User: My target is the bacterial flavoprotein WrbA: MRILVVVASNTGRTLRIAEELAEGAASEGAEVVLASADEATNDDLLEADAIVLGSGVHMGGVESPMRAFMERASPLWLEGRLRGRLGAAFVTAGLGGRGGAELALVSLLANLAEHGCLLVPMHNRLHGFREGGSHWGPVAWTNPRAGVAGPTPDHLEAARSHGRWIAQCCERWLRGVDAGGANQESDRSR
My starting minibinder is: MKAEVYATEDGLLYIKFSNGRRRYVPMDDPELVDKLDGKVAEDVEIDDEEVTIRLRDRTVVLEVLR

Folding the sequences together gives this model.
């Protein structure tokens, strides 16, 4: 299975969360592609079984490279090319970002839902959920002026847990698709 | 493409390409992956079956785990 993580990270804080989430997913047997929103392509989306969008929060919304990436993917929406893939999201925000953080996070999920993705939220039993998550996804509130310059260990644990959960859900989903569909060759020689 | 190669804490192959793209690839040989930790590769190629890592002095081929 392949998981795509697309990140918009002006200060590197969101990239740090993305790396932890990617490692969590990979520890469950996923191949992970981590790319910046400036560099990610529509082919990256087409090759992914699960799509994870992560952004810093600026002025109540996602960073402009992430918004541009989502707009570049609109031809895939028109043709329904991403239907049935898994989707997830995460954000980081500084002081005063609490109201904006959830709005930005939900906007990422709304775009994935628009493509017909099955969304993977955080359930309340995930490690680090309480301190570093929300039910929508990982949220890292940082405050450099109050001594919280980057993601805390709890934020990183929430991201890693969500990455593991995404990969577990993706594996279950793909097994269901394989059982329902294609070549009935019972011998899995590779 | 030129890349930095790392072993993660769980013994996964982590590749940081010079263009900023990153790959995490599950491997069935954690001992070999650990020996690659911190190496700078002149080229890394990844397909569905193999990772080919060309170092200055040798080439390493690893099998992609299912």
């Amino acid at each position: 299975m392949r998981i795509l993580v697309v990140v918009a990270s002006n200060t590197g804080r969101t990239l740090r969360i993305a790396e932890e989430l990617a490692e969590g997913a990979a520890s469950e047997g996923a191949e992970v592609v981590l790319a910046s929103a400036d560099e990610a392509t529509n082919d990256d989306l087409l090759e992914a079984d699960a799509i994870v969008l992560g952004s810093g929060v600026h002025m109540g919304g996602v960073e402009s490279p992430m918004r541009a990436f989502m707009e570049r993917a609109s031809p895939l929406w028109l043709e329904g090319r991403l239907r049935g893939r898994l989707g997830a999201a995460f954000v980081t925000a500084g002081l005063g970002g609490r109201g904006g953080a959830e709005l930005a996070l939900v906007s990422l999920l709304a775009n994935l839902a628009e493509h017909g993705c099955l969304l993977v939220p955080m359930h309340n039993r995930l490690h680090g959920f309480r301190e570093g998550g929300s039910h929508w996804g990982p949220v890292a509130w940082t405050n450099p002026r109050a001594g919280v310059a980057g993601p805390t260990p709890d934020h990183l644990e929430a991201a890693r847990s969500h990455g593991r959960w995404i990969a577990q859900c993706c594996e279950r989903w793909l097994r269901g698709v394989d059982a329902g569909g294609a070549n009935q060759e019972s011998d899995r020689s590779r | 493409m030129k890349a930095e190669v790392y072993a993660t804490e769980d013994g996964l192959l982590y590749i940081k390409f010079s263009n900023g793209r990153r790959r995490y690839v599950p491997m069935d040989d954690p001992e070999l992956v650990d020996k690659l930790d911190g190496k700078v590769a002149e080229d890394v190629e990844i397909d569905d079956e193999e990772v080919t890592i060309r170092l200055r002095d040798r080439t390493v081929v690893l099998e992609v785990l299912r």
How does it sit?

Advisor: The binder's third strand pairs with a target strand, through backbone hydrogen bonds from Arg22 and Tyr24 to target Leu34 and Val32. Binder Arg21, Arg22 and Arg23 form salt bridges with acidic target residues, while binder Thr8, Leu12, Tyr14 and Tyr24 meet a neighboring target helix. All structures and binding outcomes here are computed predictions, not measurements.

User: Binder Arg66, in a loop, has no lasting target contact. Does R66Q make binding stronger or weaker?

Advisor: Neither; predicted binding is about equal. Gln66 also makes no lasting contact, so the starting design remains the incumbent, the best so far.

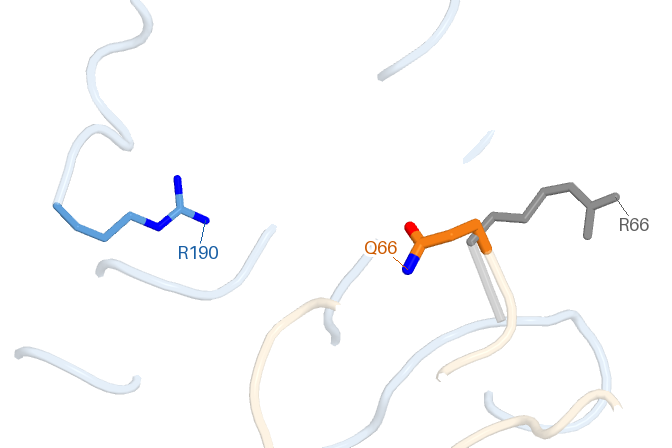
R66Q with target Arg190, showing the old side chain in gray, the new in orange and the target in blue. Dashes in these pictures mark polar contacts in a single prediction; only those that persist from model to model count as bonds in the text.

User: Binder Arg21 rests against target Val33 and Glu39 and forms salt bridges with Glu39 and Asp44. Is R21K worth synthesizing for tighter binding?

Advisor: No, it is predicted to bind worse. Lys21 touches target Ala35 and Glu39 but bridges only to Asp44, and binder Tyr14 loses its hydrogen bond to target Glu19. Arginine's broader charged tip probably spans the acids better.

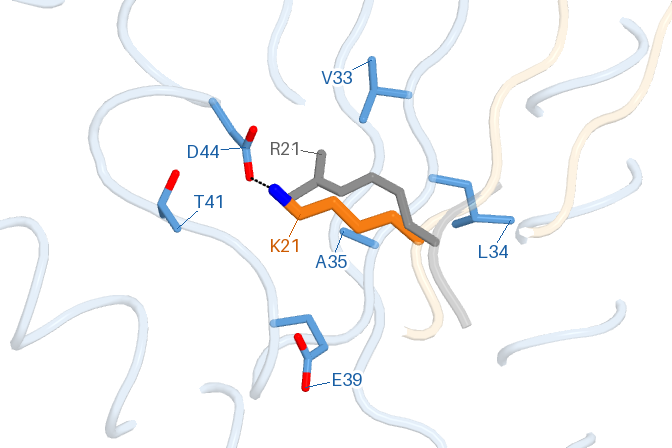
R21K with target Val33, Ala35, Glu39 and Asp44.

User: Binder Ala7, in the first strand, and Glu49, in a loop, lack stable target contacts. Is the A7R, E49R mutant worse than the incumbent?

Advisor: No, it is predicted to be better, and both changes carry forward. Neither arginine gains a stable contact, so contacts don't explain this. Extra positive charge may suit the acidic site from a distance.

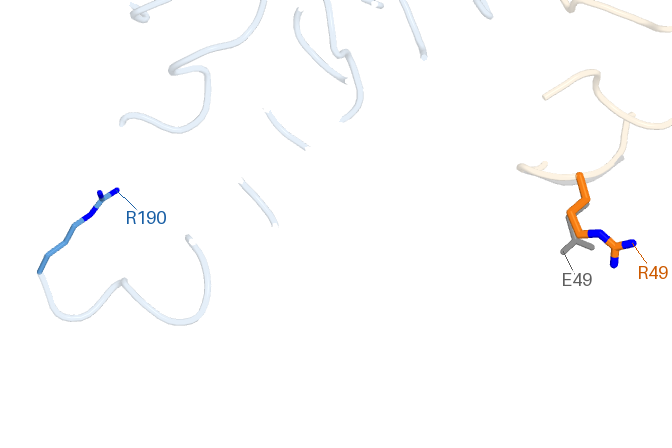
E49R with target Arg190.

User: Binder Asp10 pairs with target Arg160, Arg21 with target Glu39 and Asp44, and Arg22 with target Glu19. Do D10T, R21M and R22K together enhance binding?

Advisor: No, predicted binding is greatly diminished. The mutant cannot be placed reliably on the target. Lost charge pairing is a plausible cause, but no single change can be blamed.

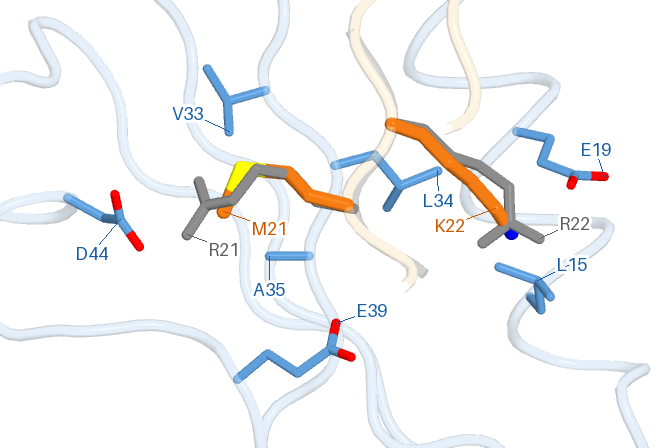
R21M and R22K with target Glu19, Leu34, Glu39 and Asp44.

User: In the incumbent, binder loop residue Glu9 pairs with target Arg160 but lies near the like-charged target Glu23. Is binding stronger or weaker with E9P?

Advisor: Neither; it is modelled as about equal, so Glu9 stays. Pro9 only grazes target Glu23. Losing an attraction and a repulsion together may cancel out.

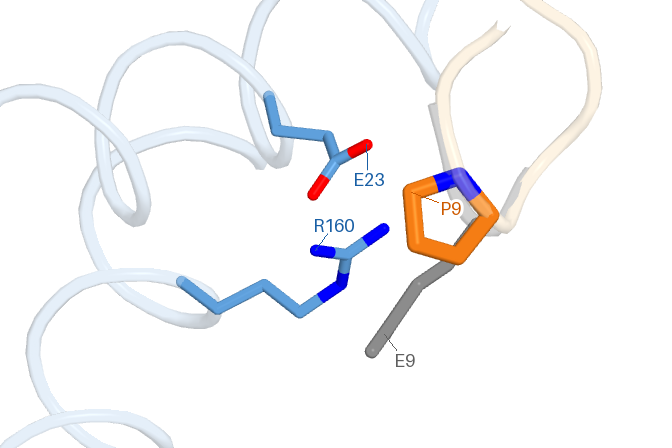
E9P with target Glu23 and Arg160.

User: Binder Leu12 touches target Ala26, Arg22 meets target Leu15, Glu19 and Leu34, and Pro26 lies against target Gly29, Ala30 and Glu31. Is the L12F, R22G, P26E mutant worth making?

Advisor: No, it is expected to bind far worse, and no dependable binding arrangement emerges. Glycine may loosen the pairing strand, phenylalanine may crowd the helix, and glutamate may repel target Glu31, but their effects can't be separated.

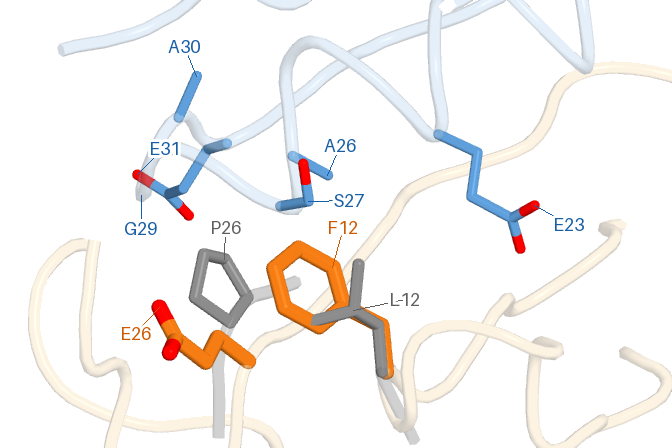
L12F and P26E, overlaid on the incumbent's pose, with target Ala26, Gly29, Ala30 and Glu31.

User: Binder Arg23 touches target Val33 and pairs with Glu31, close to the target's positive Arg2. Does R23M bind worse than the incumbent?

Advisor: No, it is predicted to be equivalent, and Arg23 stays. Met23 lies against target Glu31 and Val33. Packing and relief from repulsion may offset the lost salt bridge.

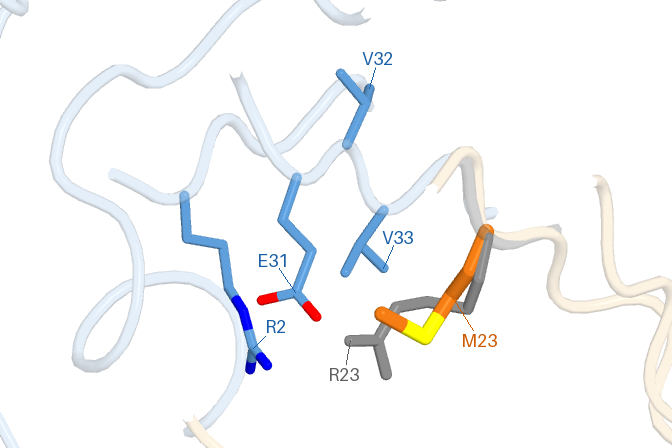
R23M with target Arg2, Glu31 and Val33.

User: Binder loop residue Asn19 just brushes target Glu39. Is binding enhanced by N19K?

Advisor: No, computed binding falls sharply. Lys19 still only brushes target Glu39, while binder Arg21 loses its packing and salt bridge there. The added positive charge may displace that nearby arginine.

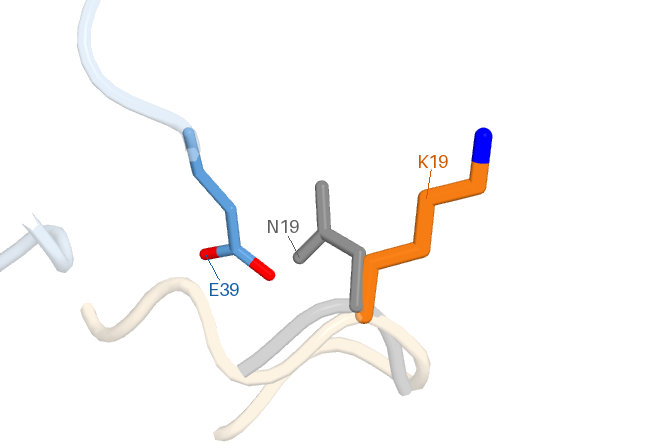
N19K with target Glu39.

User: Binder Tyr14, in the second strand, hydrogen-bonds to target Glu19. Which word fits Y14K: stronger or weaker?

Advisor: Stronger, by prediction, so this mutant becomes the incumbent. Lys14 forms a salt bridge with target Glu19, binder Arg22 now also rests against that glutamate, and binder Asp10 no longer sits close to target Glu23. A charged partner probably suits this acidic helix better than a hydroxyl does.

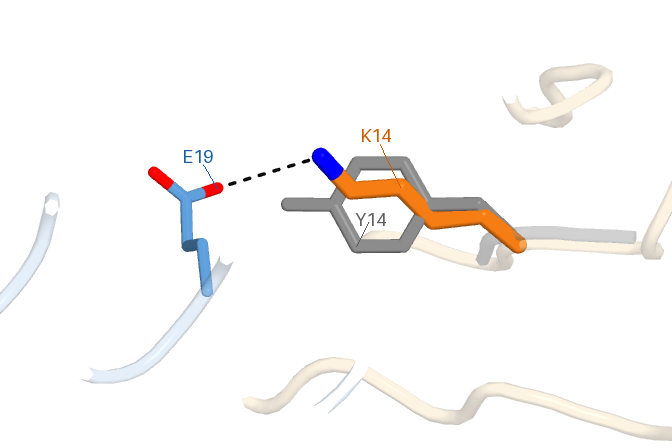
Y14K with target Glu19.

User: Binder Thr8, in the first strand, leans on target Glu23, and Lys14 pairs with target Glu19. Is T8S with K14R worth synthesizing?

Advisor: No, predicted binding is worse. Ser8 hardly reaches target Glu23, Arg14 pairs with Glu23 instead of Glu19, and binder Asp10 again sits near Glu23. Either the missing methyl group or the switched salt bridge could be responsible.

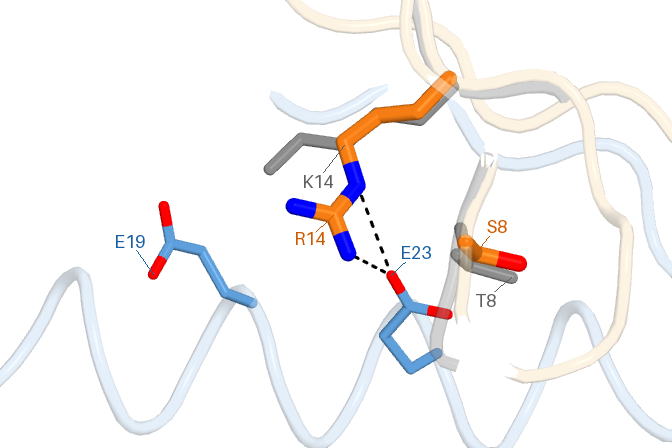
T8S and K14R with target Glu19 and Glu23.

User: Binder Glu9 pairs with target Arg160, Leu12 touches target Ala26, and Ala41, in the fourth strand, has no lasting contact. Is the E9D, L12V, A41V mutant worse?

Advisor: No, it is modelled as equivalent, and the incumbent stands. Val12 still touches target Ala26, while Asp9 and Val41 hold no contact. The salt bridge from binder position 9 again looks dispensable.

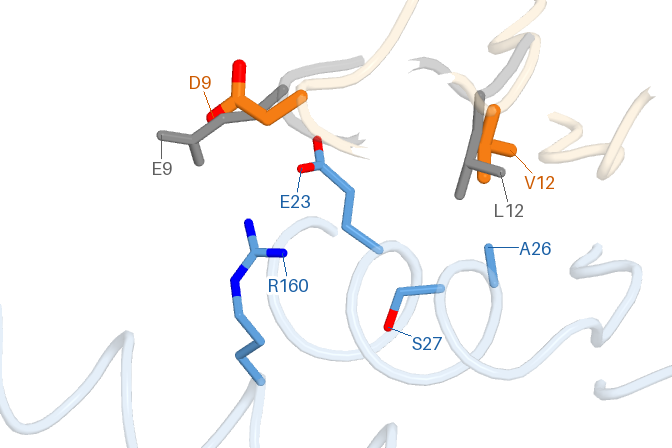
E9D and L12V with target Glu23, Ala26 and Arg160.

User: Binder loop residue Asp10 touches target Ser27 and pairs with target Arg160. Does D10S enhance binding?

Advisor: No, predicted binding is essentially unaltered, so Asp10 stays. Binder Ser10 and Thr8 hydrogen-bond to target Glu23, perhaps compensating for the lost salt bridge and for lost packing of binder Arg22 on target Glu19 and binder Tyr24 on target Glu23.

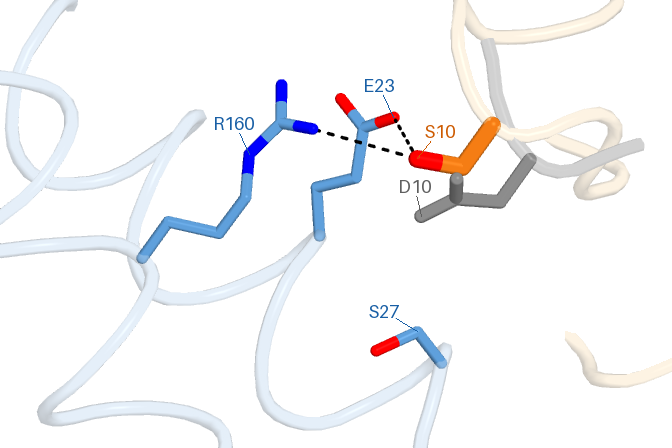
D10S with target Glu23, Ser27 and Arg160.

User: Binder Glu9 pairs with target Arg160, Gly20 grazes target Leu34, and Arg22 pairs with target Glu19 while touching Leu15 and Leu34. With E9K, G20M and R22W, is binding stronger or weaker?

Advisor: Weaker, in the prediction. Lys9 pairs with target Glu20 but sits near Arg160, and Met20 gains a backbone hydrogen bond to target Ser36. Trp22 keeps the strand pairing and covers target Leu15, Leu34 and Ala35, but has no charge for Glu19. Binder Arg21 also loses its bridge to target Glu39. The lost salt bridges may outweigh the gains, though no change is isolated.

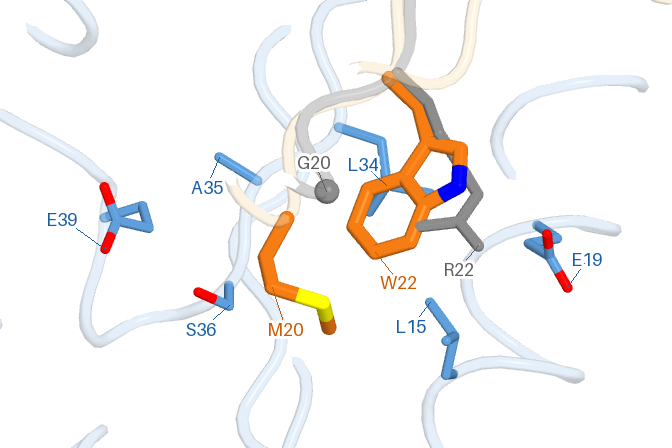
G20M and R22W with target Leu15, Glu19, Leu34 and Ser36.

User: Binder Arg23 meets target Glu31 and Val33, and Tyr24 nestles among target Ala22, Glu23, Val32 and Leu34. Is R23M with Y24T worth making?

Advisor: No, it is expected to bind far worse. Met23 touches target Val33. Thr24 keeps the backbone hydrogen bond but packs only against target Glu23 and Ala26, and binder Glu9, Arg22 and Pro26 lose contacts too. Since R23M alone is neutral in an earlier incumbent, losing the ring between the target's helix and strand is the likelier cause.

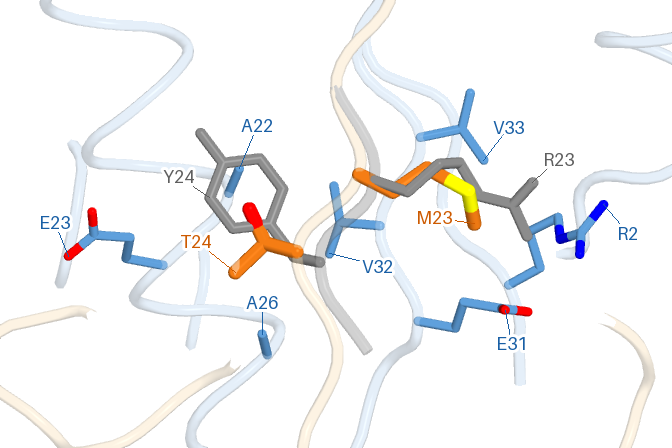
R23M and Y24T with target Ala22, Glu23, Glu31, Val32 and Val33.

User: Binder Leu12, in the second strand, touches target Ala26, while binder Asp47, in a loop, and Arg54, in the fifth strand, lack stable contacts. Is the L12I, D47T, R54T mutant worse than the incumbent?

Advisor: No, it is predicted to be better and becomes the incumbent. Ile12 still touches target Ala26 and neither threonine engages the target, so contacts leave the gain unexplained. Beta-branched residues might steady the binder's sheet.

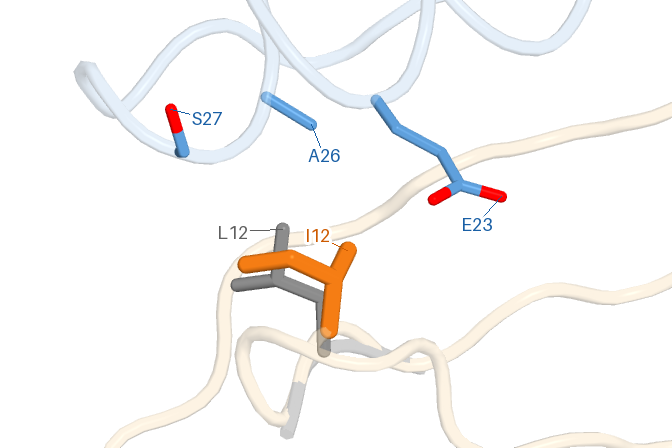
L12I with target Glu23, Ala26 and Ser27.

User: Binder Arg21 still touches target Val33 and bridges Glu39 and Asp44. Does R21K enhance binding in this incumbent?

Advisor: No, predicted binding is diminished. Lys21 touches target Ala35 and pairs with Asp44 but loses Glu39, and binder Arg22 stops packing against target Glu19. Again, lysine seems unable to serve both acids.

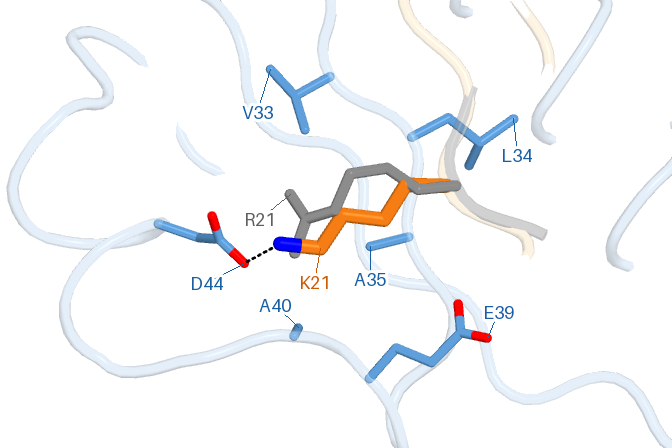
R21K with target Val33, Ala35, Glu39 and Asp44.

User: Binder Glu9 now just pairs with target Arg160. Is binding stronger or weaker with E9P here?

Advisor: Neither; computed binding is about equal, and Glu9 stays. Pro9 only skims target Glu23. With no evident repulsion to relieve this time, the simpler inference is that this salt bridge adds little.

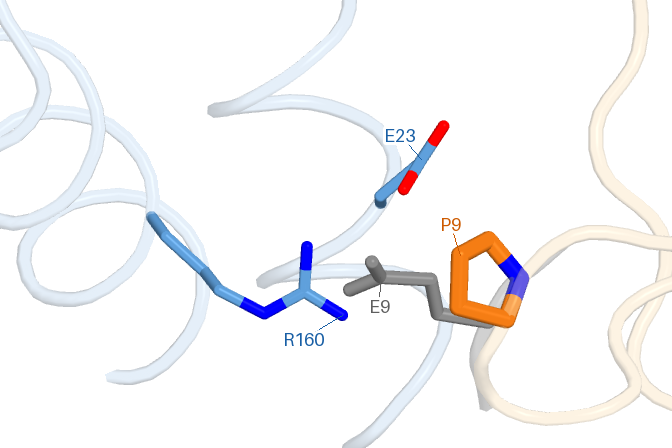
E9P with target Glu23 and Arg160.

User: Which design is best overall?

Advisor: The one carrying A7R, L12I, Y14K, D47T, E49R and R54T. It is predicted to bind far better than the start, with a confidently modelled interface.
Its sequence is: MKAEVYRTEDGILKIKFSNGRRRYVPMDDPELVDKLDGKVAEDVEITDREVTITLRDRTVVLEVLR

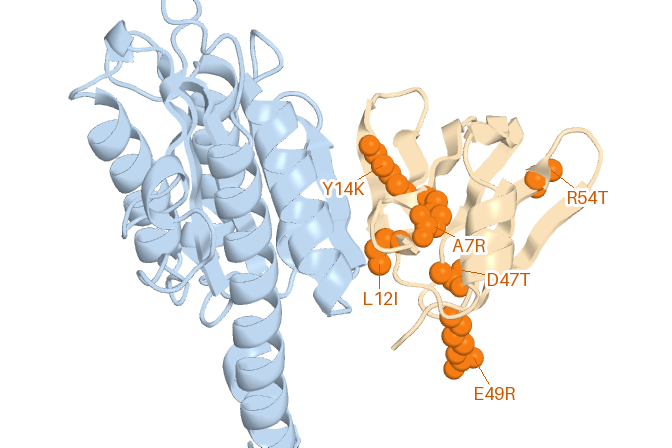
The final complex, with the target pale blue, the binder pale orange and side chains that differ from the start as orange spheres.

User: What does this target want from a binder?

Advisor: The predictions favor a binder strand paired with target Val32 and Leu34, with positive side chains placed to meet the surrounding acids: Arg21 for target Glu39 and Asp44, and Lys14 and Arg22 for target Glu19. They also favor an aromatic ring at binder position 24, between the target's helix and strand. Binder Thr8, an aliphatic residue at 12 and Pro26 supply packing, though none is tested alone. Binder positions 9, 10, 23 and 66 tolerate the single changes tried.

The predictions disfavor lysine at binder position 19 or 21, so positive charge appears to help only when well placed. On the less direct evidence of combined changes, they also argue against replacing binder Arg22, shrinking Tyr24, or pairing Ser8 with Arg14.